The surface this antibody Fv covered on the Toxoplasma gondii Activator of hsp90 ATPase 1 family protein spanned loops and neighbouring helices, mixing exposed hydrophobic side chains with charged ones.

Target sequence: MATQICVEELFAVPAHVLYEAFLDPHQMMRVGLGAPAEIDPKVGGRFSWFNKSIEGEITALTPNKEIQEKWRFAEWEPMVYSDVKMKFDAEESDTTRLTIEQSGIPLTDKFGNGNCDVRVREGWRQHILDRFEKVLGYPRQK

Starting design: VH: QVQLVQSGAEVKKPGASVKVSCKAFGYRSIFYDIHWVRQAPGQGLEWVGWISIKDGETNYAQKFQGRVTMTRDTSISTAYMELSRLRSDDTAVYYCARAEIPQMGMSIWGQGTMVTVSS VL: DIQMTQSPSSVSASVGDRVTIACRASESVDIYLNWYQQRPGKAPQLLIYAADFLQSGVPSRFSGSGSGTDFTLTINSLQPEDFATYYCQQYGSSSYTFGGGTKLEIK

Predicted starting complex, target first:
Amino acid sequence: MATQICVEELFAVPAHVLYEAFLDPHQMMRVGLGAPAEIDPKVGGRFSWFNKSIEGEITALTPNKEIQEKWRFAEWEPMVYSDVKMKFDAEESDTTRLTIEQSGIPLTDKFGNGNCDVRVREGWRQHILDRFEKVLGYPRQK
Amino acid sequence: QVQLVQSGAEVKKPGASVKVSCKAFGYRSIFYDIHWVRQAPGQGLEWVGWISIKDGETNYAQKFQGRVTMTRDTSISTAYMELSRLRSDDTAVYYCARAEIPQMGMSIWGQGTMVTVSS
Amino acid sequence: DIQMTQSPSSVSASVGDRVTIACRASESVDIYLNWYQQRPGKAPQLLIYAADFLQSGVPSRFSGSGSGTDFTLTINSLQPEDFATYYCQQYGSSSYTFGGGTKLEIK
């Protein structure tokens, strides 16, 4: 059995700014508060974030509009990946709606810890999107 | 919820070695580092080094290079710090600590292990 | 190693006062600086990470600021439980270092 999550935020920046931040290892490292990050920003390129605690592969790129990935916490069972779709919908006044849909999240990791979906959702909100605003300077709107 | 529990106090003579253990309880993971920090009586905090639980990679403060060895045993969730060629100024409380999430500061601390070096 | 200089080394203050503690790095550490509180006989407790992020459970009267070489911890309305020793600690290099500490005493 597997779970899914959806997270949505509205940022007062152009779509290309958010899109590029997910593909730039320097911005990824800043969001990780200095934790190493690597990415090969092409379809089939691999990435790691938060000192390899997150890893995966880019499966689709639509410039400034969509990123799709195979994505996992390294503590999940080997070869277990979730599917992530990030959509960047440009709106008026250089505002972008970011929607992150993630499916195929396992119920437990390889150590038997549960609540993987809760950890994924909280990770996106608390350790990535909040930091887009606080560290990268991309303001959020309601 | 993670708790770090350290081995008991040690009394050693100059020239001896000490090995302090740090066992993790609660949520299981290997994707963190264990830091060792010491504090001599009435003094401030001093970083000794860290060990990666994931792969055993270590990084030691220059002051301790050559005298400290950090190891871990993931099967029992335990990290170790061994300090050799002890001298009286090594007398201190030795703490193990870790971040809850990488690079978010050391939020989880052991209770400390007093190591006394006296002749 | 990056040297961390804290000032003052001690400060006397009253409940309700606003106190600032400074920490200066010998070279830039970007935002990679943490603040800890230590009460006598206890292990340190994390207050602030990455210059200005408040650790979960820490009261909002604590705040951090700064980047590069100059950092400040501020307590906006001292409470009785805030009388302790405060340490900054950099992780901008592979070798971490702590400041010398600032002892905050009741006046």

All structures and binding outcomes here were computed, and none was measured. Numbering is sequential along each chain. Binder residues are marked VH or VL, and unmarked residues belong to the target.

At the start, VH CDR-H1 lay against A74, E75, F111 and N113, while CDR-H3 reached H127 and the loop from L33 to A35. VL gathered around L33 and extended to K134. Each candidate was built on the running best, initially this starting design.

D to E at VL position 52, in CDR-L2, was likely a wash and was not kept. The aspartate had made a salt bridge and a backbone hydrogen bond with K134, whereas the longer glutamate only grazed it. Keeping the charge did not preserve the contacts, though their loss seemed to cost little.

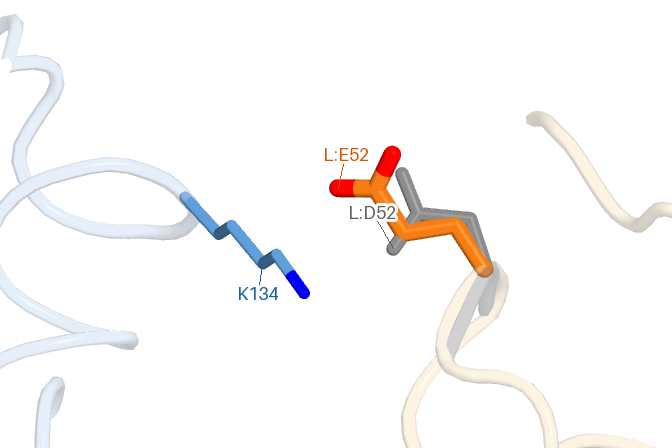
D to E at VL position 52 beside K134, with the old side chain gray, the new one orange and the target blue. Here and below, any dashes link polar atoms that lie close in one sampled model; a bond that most other predictions lack is treated as absent in the text.

The variant with Y to I at VL position 91, in CDR-L3, was predicted to bind less tightly than the running best. The tyrosine had only brushed L33, and the variant could not be placed reliably, so the contacts did not explain the loss.

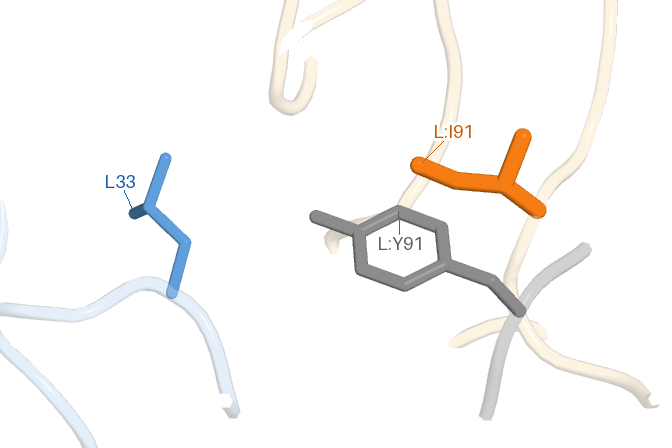
Y to I at VL position 91, with L33.

F to D at VL position 53, in CDR-L2, sent predicted affinity sharply down. The phenylalanine had rested against L33, R131, K134 and V135, and no dependable binding mode remained. Arginine and lysine have long hydrocarbon stems, so this patch probably rewarded nonpolar cover more than an opposite charge.

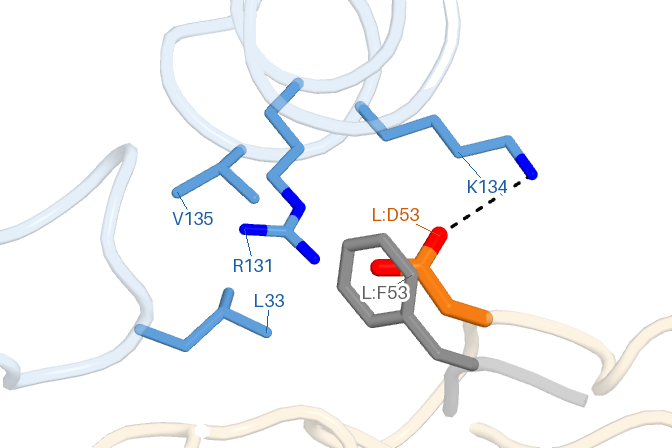
F to D at VL position 53, with L33, R131, K134 and V135.

D to G at VH position 33, in CDR-H1, was expected to lower affinity greatly. The aspartate had no consistent target contact, yet the variant's placement became uncertain. Glycine may have loosened the loop, an effect that contacts alone would not reveal.

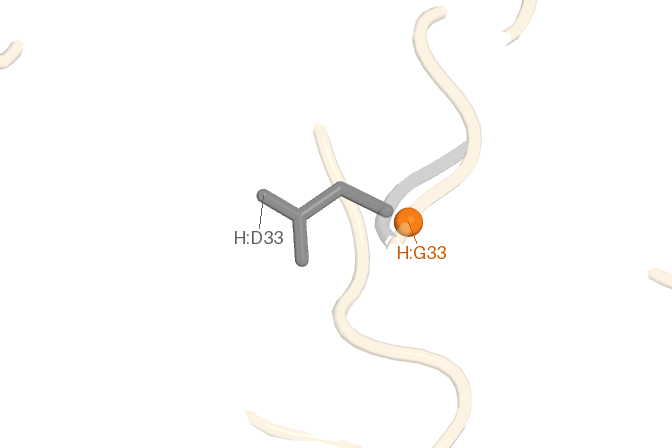
D to G at VH position 33, overlaid on the earlier design's pose.

I to V at VL position 31 with Y to F at VL position 49 was likely a major setback. The CDR-L1 isoleucine had skimmed L33, and the framework tyrosine had leaned on it. Removing just a methyl and a hydroxyl left no trustworthy complex, and neither mutation could be blamed alone.

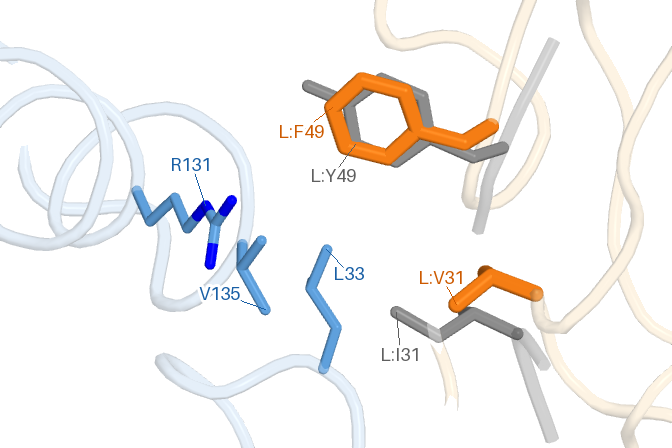
I to V at VL position 31 and Y to F at VL position 49, with L33, R131 and V135.

The variant with F to W at VL position 53 was predicted to bind far less tightly than the running best. The phenylalanine's fit among L33, R131, K134 and V135 gave way to an unresolved interface. Tryptophan is also aromatic but bulkier, which suggested that size mattered here too.

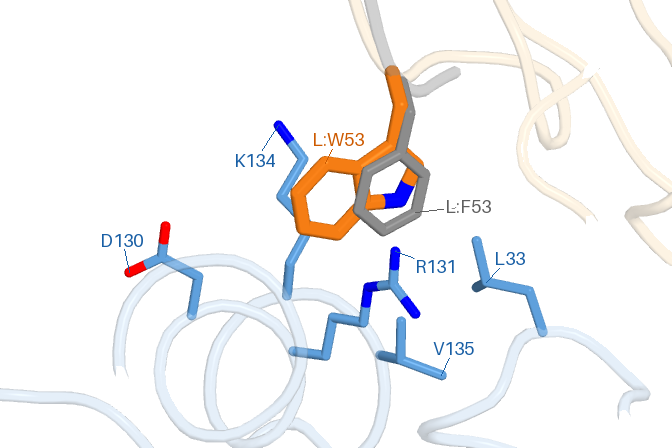
F to W at VL position 53, with L33, D130, R131, K134 and V135.

Three VL mutations, A to V at position 50, F to L at position 53 and Y to F at position 91, together brought predicted affinity down. All three original residues bordered L33, and the variant found no convincing placement. Reshaping that cradle may have spoiled its fit, even with hydrophobic replacements. The starting design remained the running best.

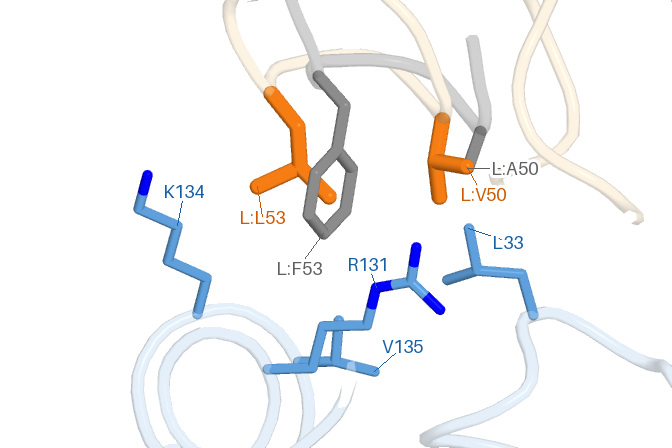
A to V at VL position 50 and F to L at VL position 53, with L33, R131, K134 and V135.

F to L at VH position 31 with Y to F at VL position 32 was expected to raise affinity greatly. In CDR-H1, leucine kept the contact with E75 and traded A74 for S53. In CDR-L1, phenylalanine held L33 and G34 and added M29, a nonpolar neighbour that may have suited a ring without a hydroxyl.

Elsewhere, VH I30 gained a backbone hydrogen bond to E75, VH I101 moved from H127 to F50, VH P102 met H127, and VH Q103 left L33 and A35. The credit could not be divided, and both mutations entered the running best.

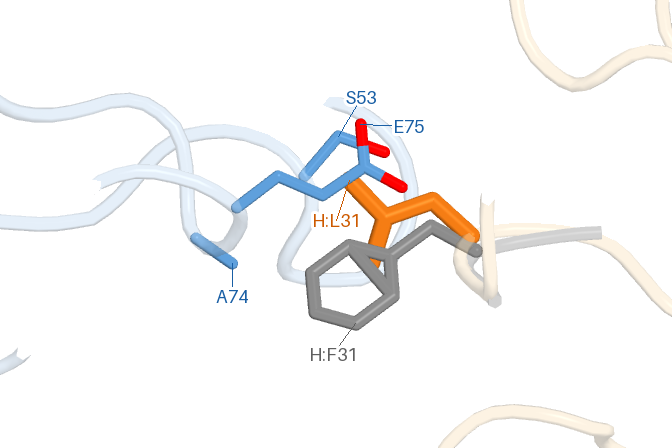
F to L at VH position 31, with S53, A74 and E75.

Y to V at VH position 27 with D to W at VL position 30 was likely a severe setback. The CDR-H1 tyrosine had lain against N113 and hydrogen-bonded to R119, while the CDR-L1 aspartate had formed a salt bridge with R30. Neither replacement offered the same polar chemistry, which may explain why the variant had no settled position.

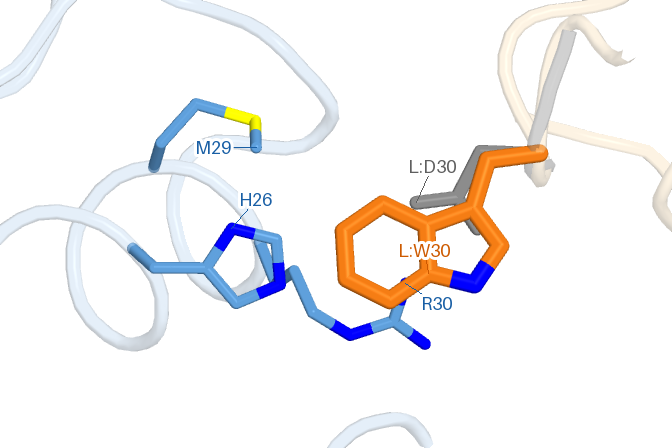
D to W at VL position 30, overlaid on the earlier design's pose, with H26, M29 and R30.

The variant with S to D at VH position 29, L to V at VH position 31 and F to Y at VL position 32 was predicted to bind much less tightly than the running best. The serine's hydrogen bond to E75 vanished, and the aspartate, perhaps repelled by that glutamate, merely grazed F111. Valine kept S53 but lost E75. VH R28 and VH I30 also lost their backbone hydrogen bonds, whereas the restored VL tyrosine kept the phenylalanine's contacts, pointing to CDR-H1 as the likelier trouble.

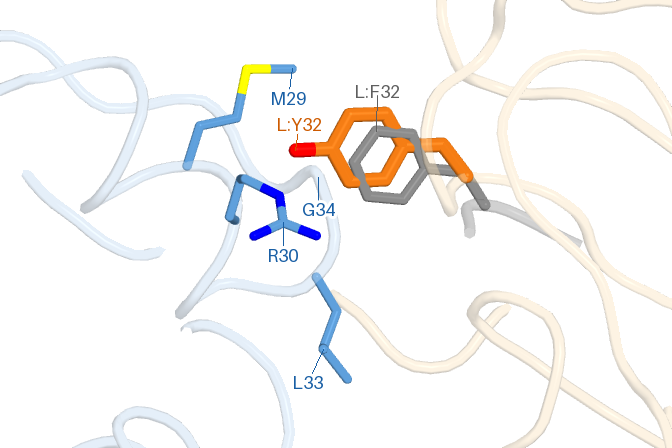
F to Y at VL position 32, with M29, R30, L33 and G34.

P to F at VH position 102, in CDR-H3, moved predicted affinity up. Like the proline, the phenylalanine touched H127 and made a backbone hydrogen bond to R131, but it also reached F50, S53 and F73. Its ring probably filled an aromatic hollow that proline had left open. VL I31 also gained contact with V135, and the mutation was carried forward.

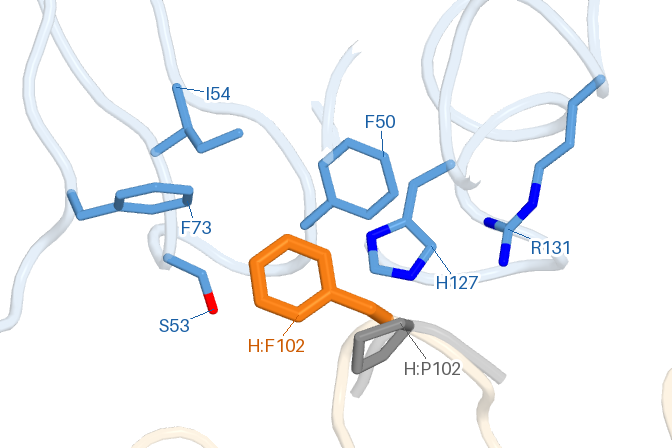
P to F at VH position 102, with F50, S53, I54, F73, H127 and R131.

M to Q at VH position 104, in CDR-H3, was expected to leave affinity intact and was not adopted. Contact shifted from A35 to L33, suggesting that a polar side chain of similar length could serve beside this loop.

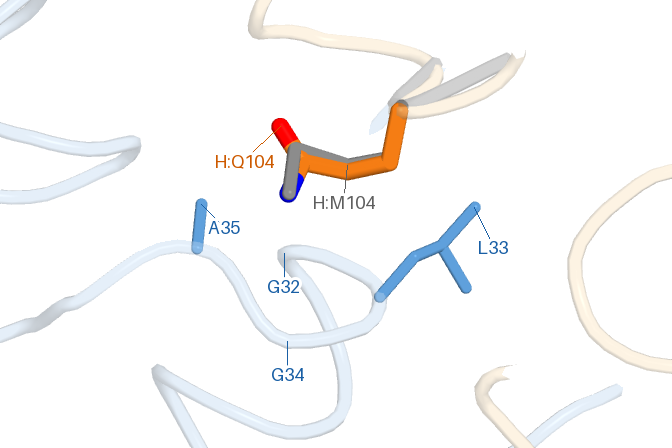
M to Q at VH position 104, with G32, L33, G34 and A35.

R to I at VH position 28 with M to Q at VH position 104 was likely a wash, leaving the running best unchanged. Glutamine again met L33 instead of A35. In CDR-H1, isoleucine preserved the arginine's contact with F111 and its backbone hydrogen bond to N113, so the positive charge appeared dispensable.

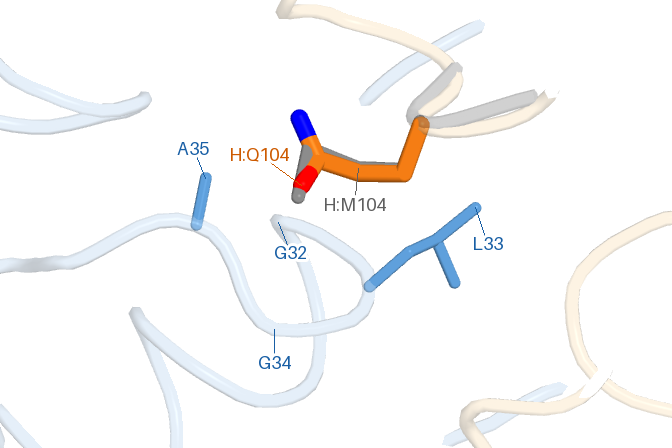
M to Q at VH position 104 in the double mutant, with G32, L33, G34 and A35.

The variant with K to Y at VH position 54, F to Y at VH position 102 and F to E at VL position 53 was predicted to bind less tightly than the running best. In CDR-H2, VH Y54 kept K52 and added A74 but lost the lysine's hydrogen bond to the N51 backbone. VH Y102 lost S53 and F73. VL E53 formed a salt bridge with K134 but gave up L33, R131 and V135. The lost packing seemingly outweighed that bridge and another gained between VH D55 and K52.

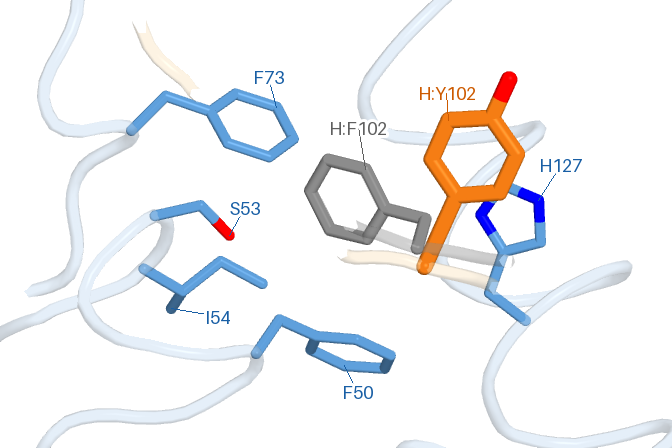
F to Y at VH position 102, with F50, S53, I54, F73 and H127.

S to P at VL position 95, in CDR-L3, left predicted affinity flat and was not retained. Neither residue made lasting contact with the target, and the loop apparently tolerated proline's stiffness.

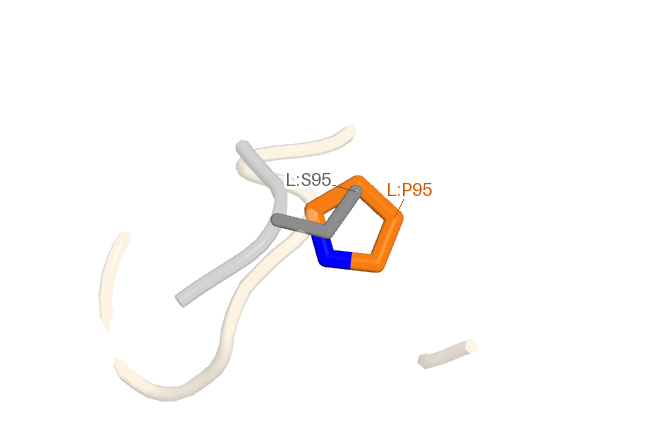
S to P at VL position 95.

Three VH mutations, I to T at position 30, D to F at position 33 and K to L at position 54, were together expected to raise affinity. Threonine kept the contact with F111 and the backbone hydrogen bond to E75, and its hydroxyl added a bond to that glutamate. Phenylalanine reached N51, where aspartate had lacked a partner. Leucine gave up the lysine's bond to N51 but lay against K52 and A74, while VH D55 gained a salt bridge with K52, perhaps helped by the removal of a nearby positive charge. All three joined the running best, their separate contributions unknown.

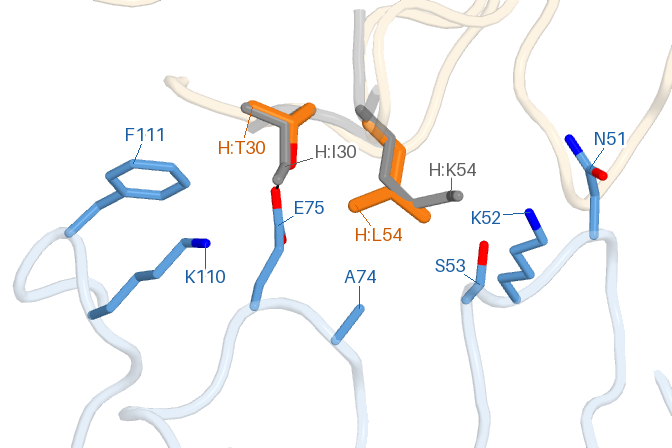
I to T at VH position 30 and K to L at VH position 54, with N51, K52, A74, E75 and F111.

I to Y at VH position 101 with Y to I at VL position 91 was likely a wash and was not kept. The CDR-H3 residue exchanged F50 for N51, and VL I91 lost the hydrogen bond that tyrosine by now made to the L33 backbone. New contacts from VH S52 to N51 and VL F32 to R30 may have compensated. The same VL mutation had been unfavorable alone in the starting design, so context seemed to matter.

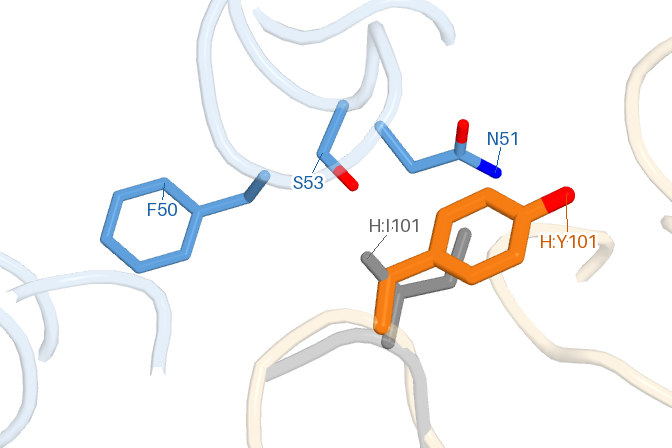
I to Y at VH position 101, with F50, N51 and S53.

The best design overall carried VH T30, VH L31, VH F33, VH L54, VH F102 and VL F32. Its interface was modelled with confidence, and it was predicted to bind far better than the start.

Final design: VH: QVQLVQSGAEVKKPGASVKVSCKAFGYRSTLYFIHWVRQAPGQGLEWVGWISILDGETNYAQKFQGRVTMTRDTSISTAYMELSRLRSDDTAVYYCARAEIFQMGMSIWGQGTMVTVSS VL: DIQMTQSPSSVSASVGDRVTIACRASESVDIFLNWYQQRPGKAPQLLIYAADFLQSGVPSRFSGSGSGTDFTLTINSLQPEDFATYYCQQYGSSSYTFGGGTKLEIK

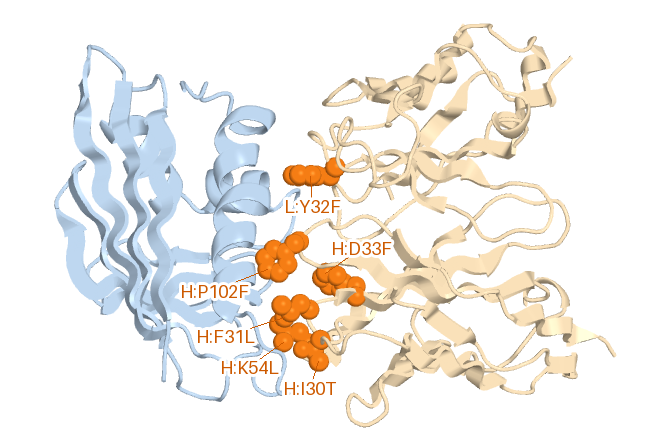
The whole final complex, with the target pale blue, the binder pale orange and side chains that differ from the start as orange spheres.

The predictions favored phenylalanine at two anchors: VL position 53 against L33, R131, K134 and V135, and VH position 102 among F50, F73 and H127. Around L33 they favored VL F32, VL Y49 and the small VL A50, flanked by VL D30 and VL D52 facing R30 and K134. Near E75 they favored small hydroxyl side chains at VH positions 29 and 30, with hydrophobic residues at VH positions 31, 33 and 54 covering N51 to S53, and VH Y27 bonding to N113 and R119. Many of these preferences were seen only in combination.

VH positions 28 and 104 and VL position 95 appeared permissive. The changes to avoid were charge or extra bulk at VL position 53, glycine at VH position 33 and, probably, an acidic side chain beside E75.